The target is the stress-response A/B barrel domain-containing protein from Sordariomycetes.

Target sequence: MPLNRTAPQFILKSLVSTLPRPSNFALKQVNLHLQSIKRLSSYPPSKMSGTRVHRVTMFKLPNPEDQQKLLAAYEQLAKTQSKDGKPYILSLCAGAAADDARAQGYTIVAKSEFASEEDMKYYDTECQAHGELKKTAHGLTLADKPLTVYFSGSPQLSV

Starting minibinder: SEWERVKREFDRLIREMREVSESGAEELAQIYIAFAKERDSMSSEREKREWEEILVFFGRRVEELIEILRLPI

Computed backbone of the complex, before any changes:
């Protein structure tokens, strides 16, 4: 199943398997070592009372075709995001910025919410669905670096 | 030597990978260790050079992956 495994460890394994003549023994030894290292070094990011995290990412994409590609990629992210086989992003939306002089050239905005900073760290470095979004965005023509900020806090009003 | 250049390049790639993915850096380090052992087990200099060329190609793909992972999105 040639599916989109974009977490770094899976991409590296896939790359190794495409090498002209790597030994299957060498690949097997690498996988065994990585498994033992991950288990030993995973202690201790403990922590964790999950204070909800809000995250905003804004993009300067002047080309309308690029805007549509990014919005479609956010739709795929919403459908495919997963941690331990389950959806984990509490809220996600993305859209074109309204035409407003205060927008300062930002054209796409995405807003997401996570149960904790730990889940946002997973999103940043391990989430396969997010890796696909990054691959799509890498192929687009940004006028400037994206802006990402995140926060926790009050008030939390909803009606 | 070319092998010393390959070793320095992978040391750099592992450091850069660690900035964006600790698990990716751990896997990359172990891939390199396995490939270095395989190279050292080869009996001919031609085989060693061919293996080094494979590692250079692999290193270029890793660099591309790091650039994607660096996107702050």
């Amino acid at each position: 199943m040639p599916l989109n495994r974009t977490a770094p460890q899976f991409i590296l394994k896939s790359l190794v398997s495409t090498l002209p003549r790597p030994s299957n023994f060498a690949l097997k030894q690498v996988n065994l070592h990585l498994q033992s290292i991950k288990r030993l070094s995973s202690y201790p990011p403990s922590k964790m009372s999950g204070t909800r995290v809000h995250r905003v990412t804004m993009f300067k994409l002047p080309n309308p075709e690029d805007q549509q590609k990014l919005l479609a990629a956010y739709e795929q992210l919403a459908k495919t995001q997963s941690k331990d086989g389950k959806p984990y992003i509490l809220s996600l939306c993305a859209g074109a910025a309204a035409d407003d002089a205060r927008a300062q050239g930002y054209t796409i905005v995405a807003k997401s919410e996570f149960a904790s900073e730990e889940d946002m760290k997973y999103y940043d470095t391990e989430c396969q669905a997010h890796g696909e979004l990054k691959k799509t965005a890498h192929g687009l023509t940004l006028a400037d670096k994206p802006l990402t900020v995140y926060f926790s806090g009050s008030p939390q009003l909803s009606v | 030597s070319e092998w010393e250049r390959v070793k320095r390049e992978f040391d750099r790639l592992i450091r850069e990978m660690r900035e964006v993915s600790e698990s990716g850096a751990e896997e990359l380090a172990q891939i390199y260790i396995a490939f270095a052992k395989e190279r050292d087990s080869m009996s001919s200099e031609r085989e060693k050079r061919e293996w080094e060329e494979i590692l250079v190609f692999f290193g270029r793909r890793v660099e591309e992956l790091i650039e994607i992972l660096r996107l702050p999105i």

Every structure and every statement about binding here comes from computation, not experiment.

What happens when the starting binder, which has no reliably modelled position on the target, takes E26→R, Q30→N, E38→V and I54→A?

Predicted binding is essentially unchanged, so the start remains the parent sequence. In this model N30 meets target I37, V38 meets target A26, Q29 and V30, and A54 meets target L19 and P20, while R26 finds no lasting partner.

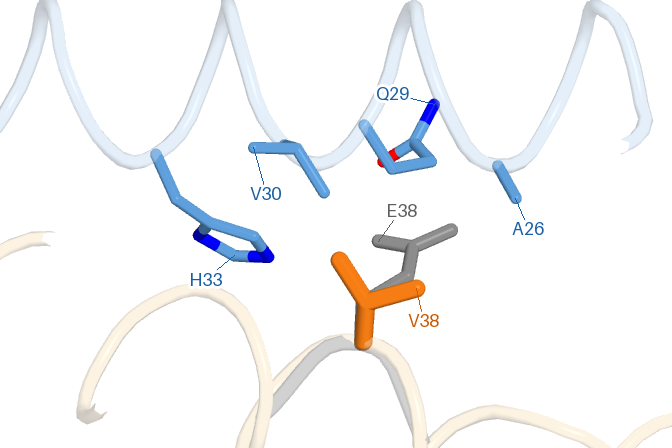
E38→V near target A26, Q29, V30 and H33, with the old binder overlaid on the new pose; old side chains are gray, new ones orange and target residues blue. Here and below, any dashes link polar atoms that lie close in one sampled model; the description keeps to bonds found in a majority of the models.

How does the same unplaced binder respond to E27→F in helix 2 and L65→Q in helix 3?

It is predicted to bind better and becomes the parent sequence. F27 lies against target Q9, L12 and L34, and Q65 against target I11. An aromatic ring plausibly suits those leucines better than a charged glutamate, though neither substitution is tested alone.

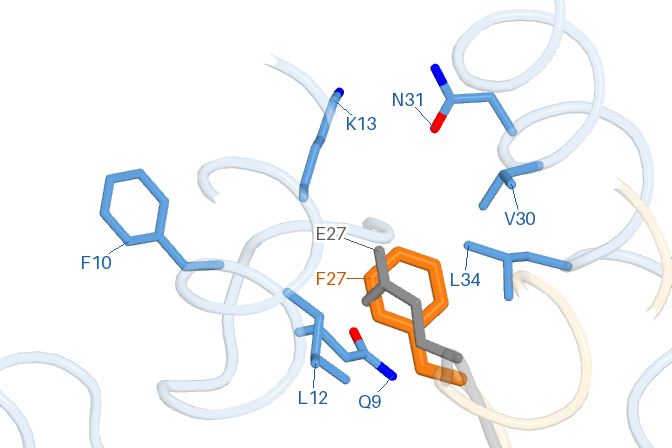
E27→F among target Q9, L12, K13, V30 and L34.

Binder S23 hydrogen-bonds to target E126, and binder E67 grazes target H138. What follows from S23→G with E67→K?

The pair is expected to hurt, and the binder can no longer be placed reliably. Glycine removes the bonding hydroxyl and may loosen helix 2, but the charge reversal at 67 could also contribute.

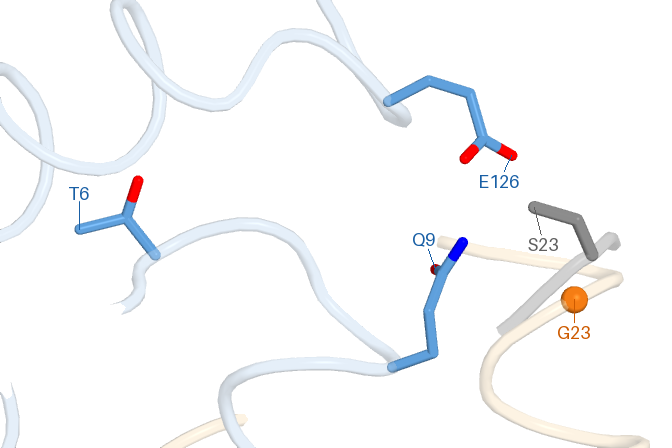
S23→G beside target T6, Q9 and E126.

What about F58→V and P72→L, where binder F58 covers target L15, V16 and L19, and P72 touches target P146 and bonds through its backbone to target T148?

Predicted binding is reduced, with no dependable pose left. Valine probably covers less of the hydrophobic patch, and losing proline may relax the binder's tail.

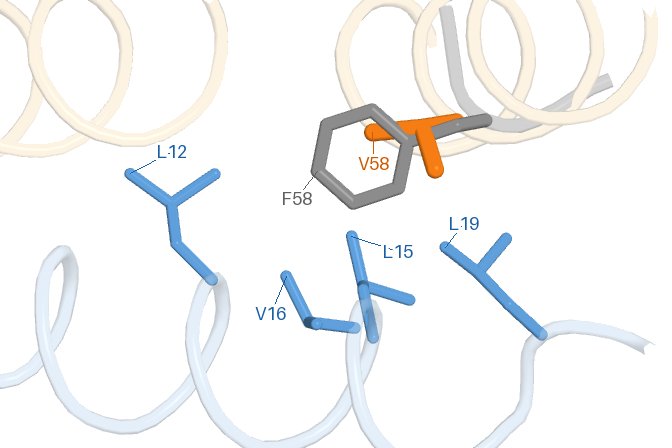
F58→V near target L12, L15, V16 and L19, with the variant overlaid on the parent's pose.

Binder I68, in helix 3, rests against target K134, K135 and H138. What does I68→F do?

This design is inferior by the score, and its placement becomes uncertain. The space along the lysine chains and histidine ring may fit a compact branched side chain better than a broad aromatic one.

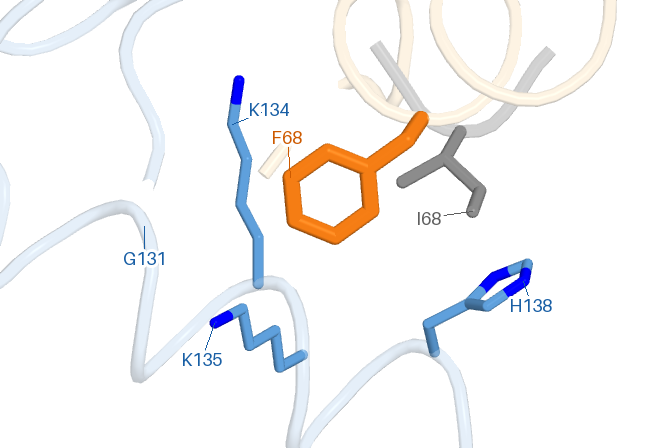
I68→F beside target K134, K135 and H138.

And I54→W, at a helix 3 position that touches target L19?

Predicted binding stays about level, and the parent sequence is retained. W54 spreads over target L19, P20 and P22 and hydrogen-bonds to the P20 backbone. Binder F35 loses target L19, however, which may offset the gain.

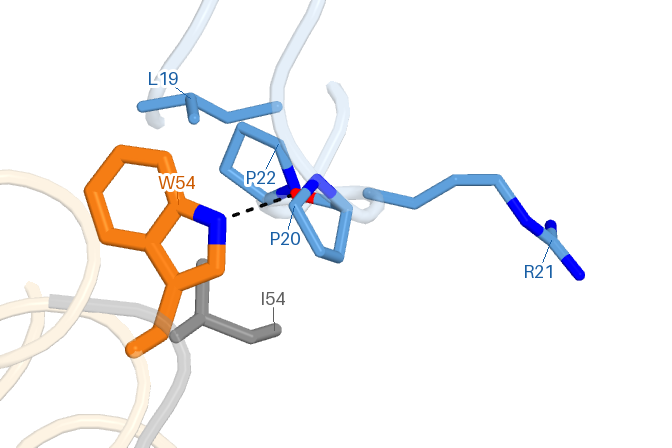
I54→W along target L19, P20, R21 and P22.

Binder I31, in helix 2, contacts target L12 and V16. How does its isomer fare in I31→L?

The two are comparable by the score, so I31 stays. The binder adopts a different pose, in which L31 has no consistent partner, so the tie does not show that the side chains do the same job.

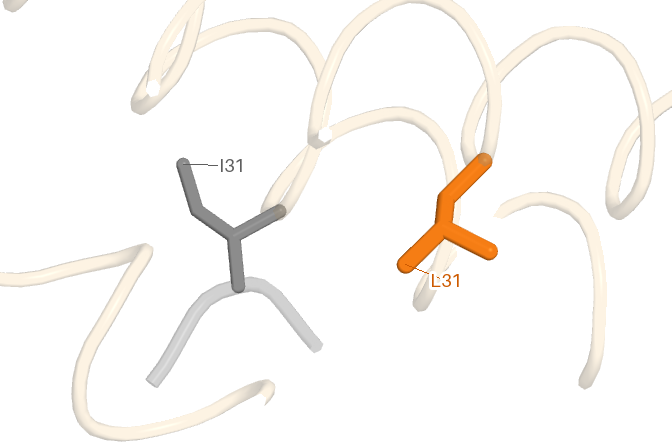
I31→L, with the old binder overlaid on the new pose and no target residue close enough to draw.

What comes of combining V20→I, I54→W, F57→I and R61→E? In the parent sequence, V20 brushes target T125, I54 and F57 touch target L19, and R61 touches target L15.

Predicted binding is improved, and all four are carried forward. I20 rests on target T125 and bonds to it through the backbone. W54 lines target L19, R21 and P22 and bonds to the P20 backbone, while E61 spans target L15 and L19 and I57 leaves the interface. Elsewhere, binder M17, L69 and L71 gain contacts with target P8, I11 and K134, respectively, though the bond from binder S23 to target E126 disappears. Since W54 alone was neutral, the benefit presumably requires some of the other substitutions.

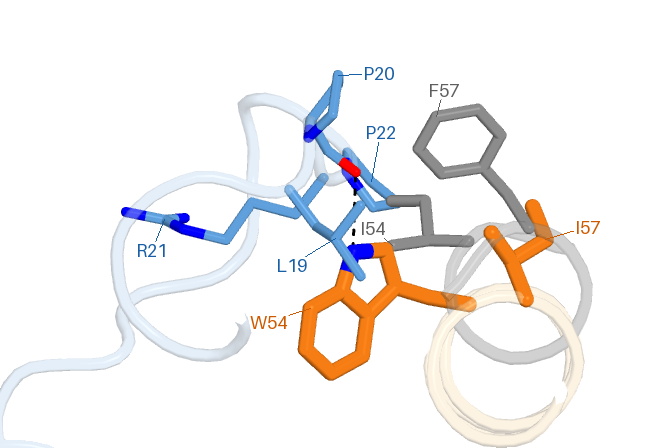
I54→W and F57→I beside target L19, P20, R21 and P22.

Binder S44 sits in a loop without lasting target contact. What is the effect of S44→G?

The design is superior by the score and becomes the parent sequence. G44 makes no lasting contact either, but binder Q30 gains a backbone hydrogen bond to target H33, and binder E38 bonds to the backbone of target Q29. Glycine may ease the turn between helices and let helix 2 settle differently.

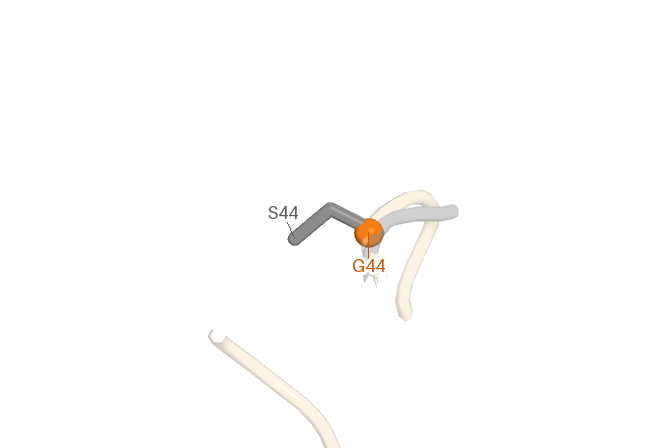
S44→G, with no target residue close enough to draw.

How do K37→L and W54→Y fare, given that binder K37 has no regular partner and W54 lies along the target's L19 to P22 loop?

Predicted binding is sharply reduced. L37 reaches target F25, but Y54 keeps only target P20, without the backbone bond, and binder Q30 loses its bonds to target H33. Tyrosine may fit this loop less well than tryptophan, although L37 could share responsibility.

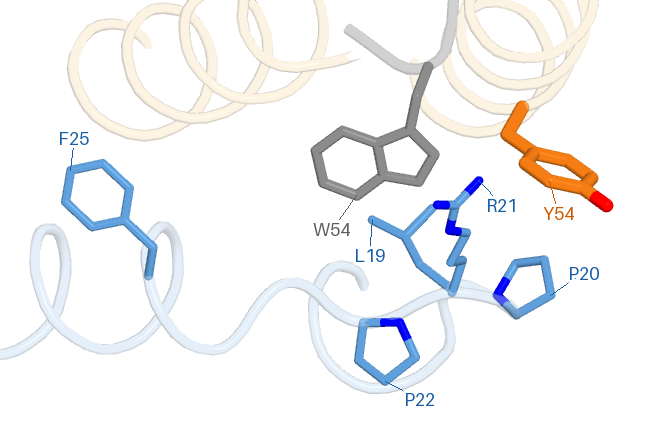
W54→Y near target L19, P20, R21, P22 and F25.

What if F35→I, E64→H, I68→L and R70→A come together? Binder F35 contacts target V30, I68 contacts target K134, K135 and H138, and E64 and R70 skim target H138 and K134, respectively.

The design is predicted to bind far worse and has no trustworthy pose. Reshaping two hydrophobic contacts at once is a plausible cause, but no substitution can be singled out.

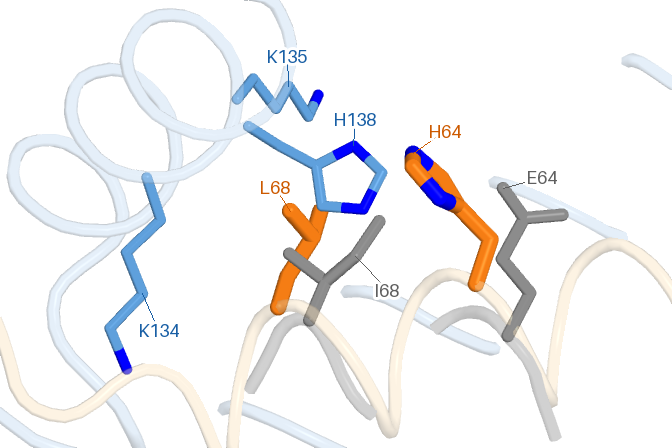
I68→L and E64→H beside target K134, K135 and H138.

Binder A34 sits against target V30 and H33, and the backbone of binder P72 bonds to target T148. Where do A34→Q and P72→H lead?

They are expected to hurt considerably. H72 keeps the backbone bond, but Q34 retains only target V30, and binder Q30 and E38 lose their bonds to target H33 and Q29. Glutamine may be too long for this close approach of helix 2, though the proline's loss could matter too.

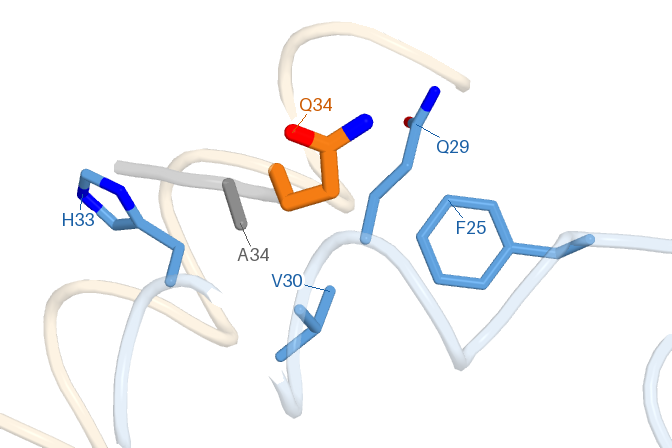
A34→Q near target F25, Q29, V30 and H33.

What results from E22→I and L71→I, when binder E22 only grazes target E126, and L71 leans on target K134 and H138?

This design is far inferior by the score. I22 has no stable contact. I71 keeps target H138 and a backbone bond to K134 but stops nestling against that lysine, and binder A34 and E38 also lose contacts. Branching nearer the backbone may fit the tail poorly, although its effect is not isolated.

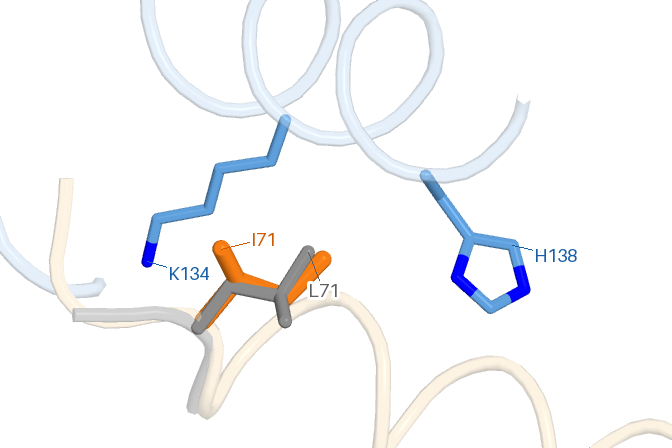
L71→I beside target K134 and H138.

Binder S23 lies at the fringe of target T6, Q9, L40, S41 and E126, while binder E38 touches target L27 and bonds to the Q29 backbone. What do S23→Q and E38→Q bring?

Predicted binding falls steeply, and the pose becomes unreliable. Glutamine may crowd the surroundings of position 23, or the charge removed at 38 may matter.

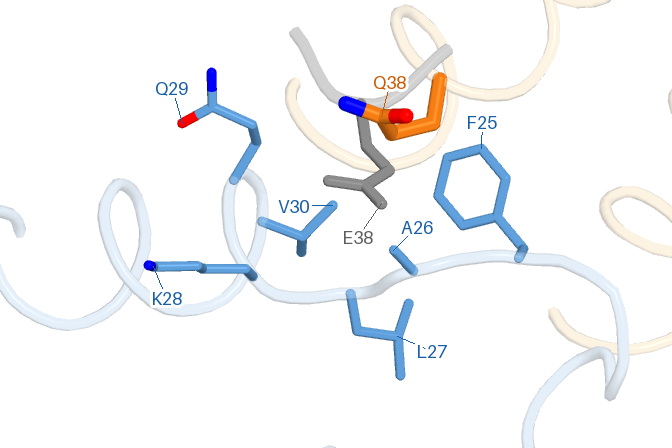
E38→Q along target F25, A26, L27, K28 and Q29.

What happens with E38→Y, at that same position by target L27 and Q29, together with G59→L, at a helix 3 position without regular target contact?

The design is predicted to bind better, and both substitutions enter the parent sequence. Y38 lies across target F25, A26 and L27 and hydrogen-bonds to the A26 backbone. Binder S23, F27 and F35 gain target L40, L34 and V16, respectively, while binder Q30 and A34 lose target H33. Tyrosine's ring and hydroxyl seem suited to this hydrophobic loop, but L59, still out of contact, may help by stabilizing its helix.

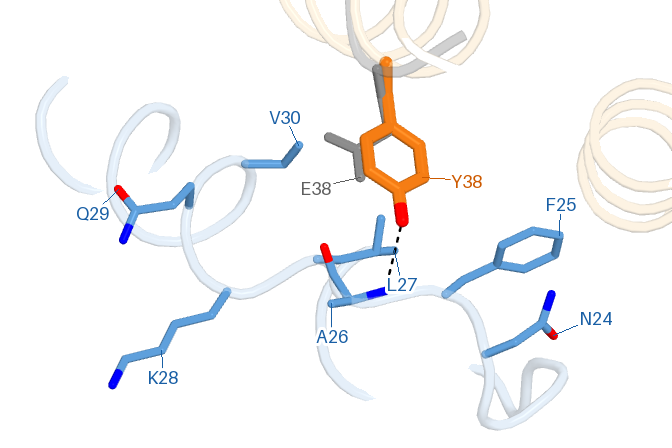
E38→Y along target F25, A26, L27 and Q29.

How does the binder take E22→Q, E26→H, E47→Q and V62→A? Its E22 has no regular partner, E26 touches target L40, E47 brushes target F25, and V62 contacts target L12.

Predicted binding is reduced. The first three positions behave much as before, but A62 only skims target L12 and L15. Binder I31, Y38 and E64 lose target V16, F25 and H138, respectively. Alanine may leave a gap, although removing three negative charges could also count.

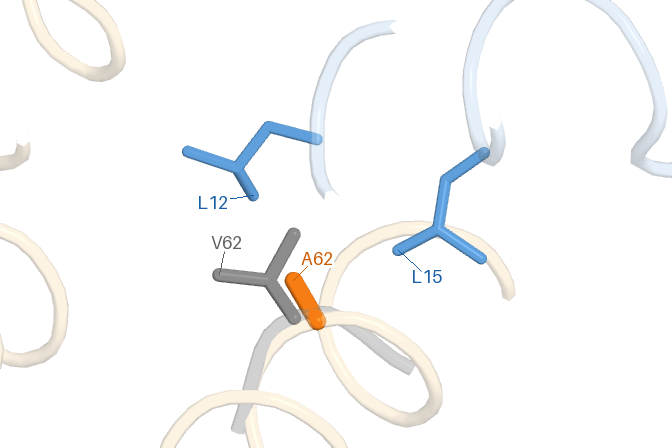
V62→A beside target L12 and L15.

Binder E61 stretches across target L15 and L19. What does E61→D do?

It is expected to hurt badly. D61 reaches only L15, and binder Y38 shifts toward target P22, losing target L27 and its bond to A26. The charge is the same, so length probably matters: glutamate, like the earlier arginine, offers the leucines more hydrocarbon than aspartate does.

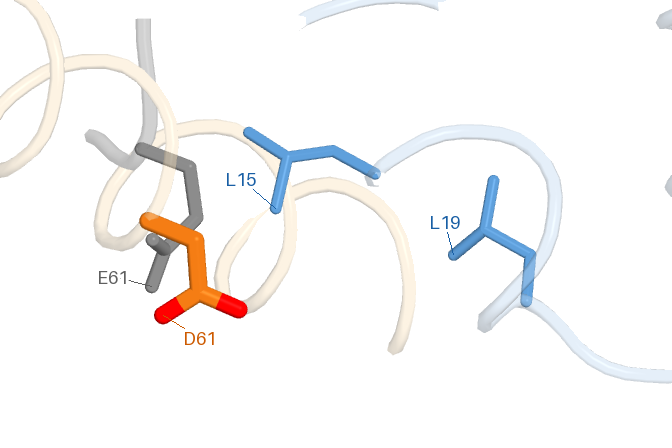
E61→D beside target L15 and L19.

Binder I68 still rests on target K134, K135 and H138. What is the result of I68→D?

The design is predicted to bind much worse and cannot be placed with confidence. Despite the nearby lysines, a negative charge is no replacement, suggesting that this site needs a well-fitted nonpolar side chain.

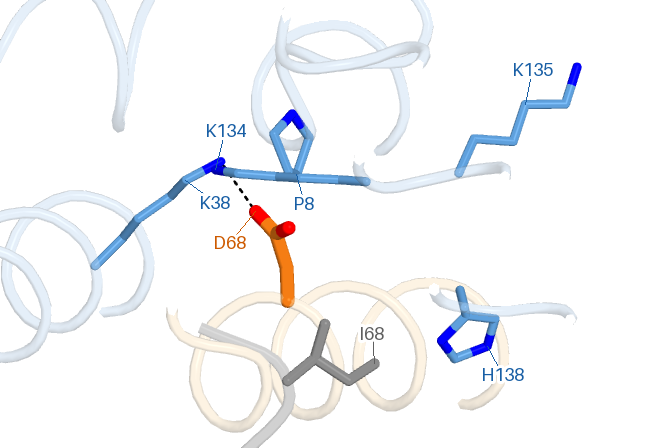
I68→D near target K134, K135 and H138.

The best design overall is the one that introduces E38→Y and G59→L. It also carries V20→I, E27→F, S44→G, I54→W, F57→I, R61→E and L65→Q. It is far superior to the start by the score, and its modelled interface is confident.

Final sequence: SEWERVKREFDRLIREMREISESGAEFLAQIYIAFAKYRDSMSGEREKREWEEWLVIFLREVEEQIEILRLPI

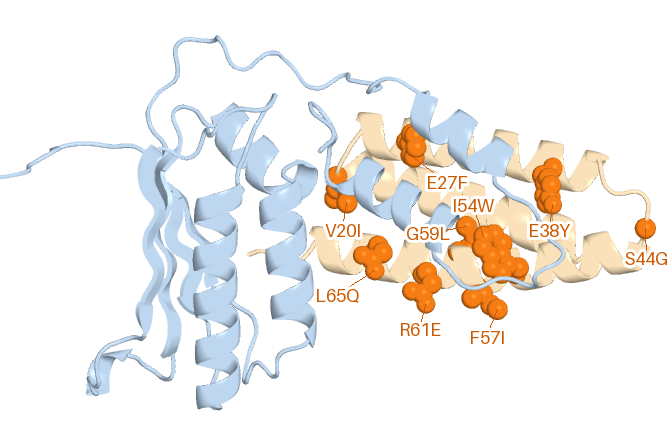
The final complex, with the target pale blue, the binder pale orange and side chains that differ from the start as orange spheres.

The predictions favor a binder that covers the target's hydrophobic L12, L15, V16, V30 and L34 with nonpolar side chains, here F27, I31, F35, F58 and V62. Along the target loop from L19 to L27, they favor aromatics that can also hydrogen-bond to its backbone, W54 and Y38, although both arrive alongside other substitutions. Binder position 61 appears to need a side chain long enough to reach across the target's leucines, and position 44 prefers glycine to serine.

At the other end, the models favor isoleucine at binder position 68 against target K134, K135 and H138. The tail of L71, P72 and I73 adds backbone bonds to target K134, T148, R55 and H130, with I73 tucked against target F59 and L133.

The clearest things to avoid are phenylalanine or aspartate at 68 and aspartate at 61. Designs with several substitutions also caution, less directly, against enlarging binder A34, replacing S23, L71 or P72, and shrinking W54, F58 or V62.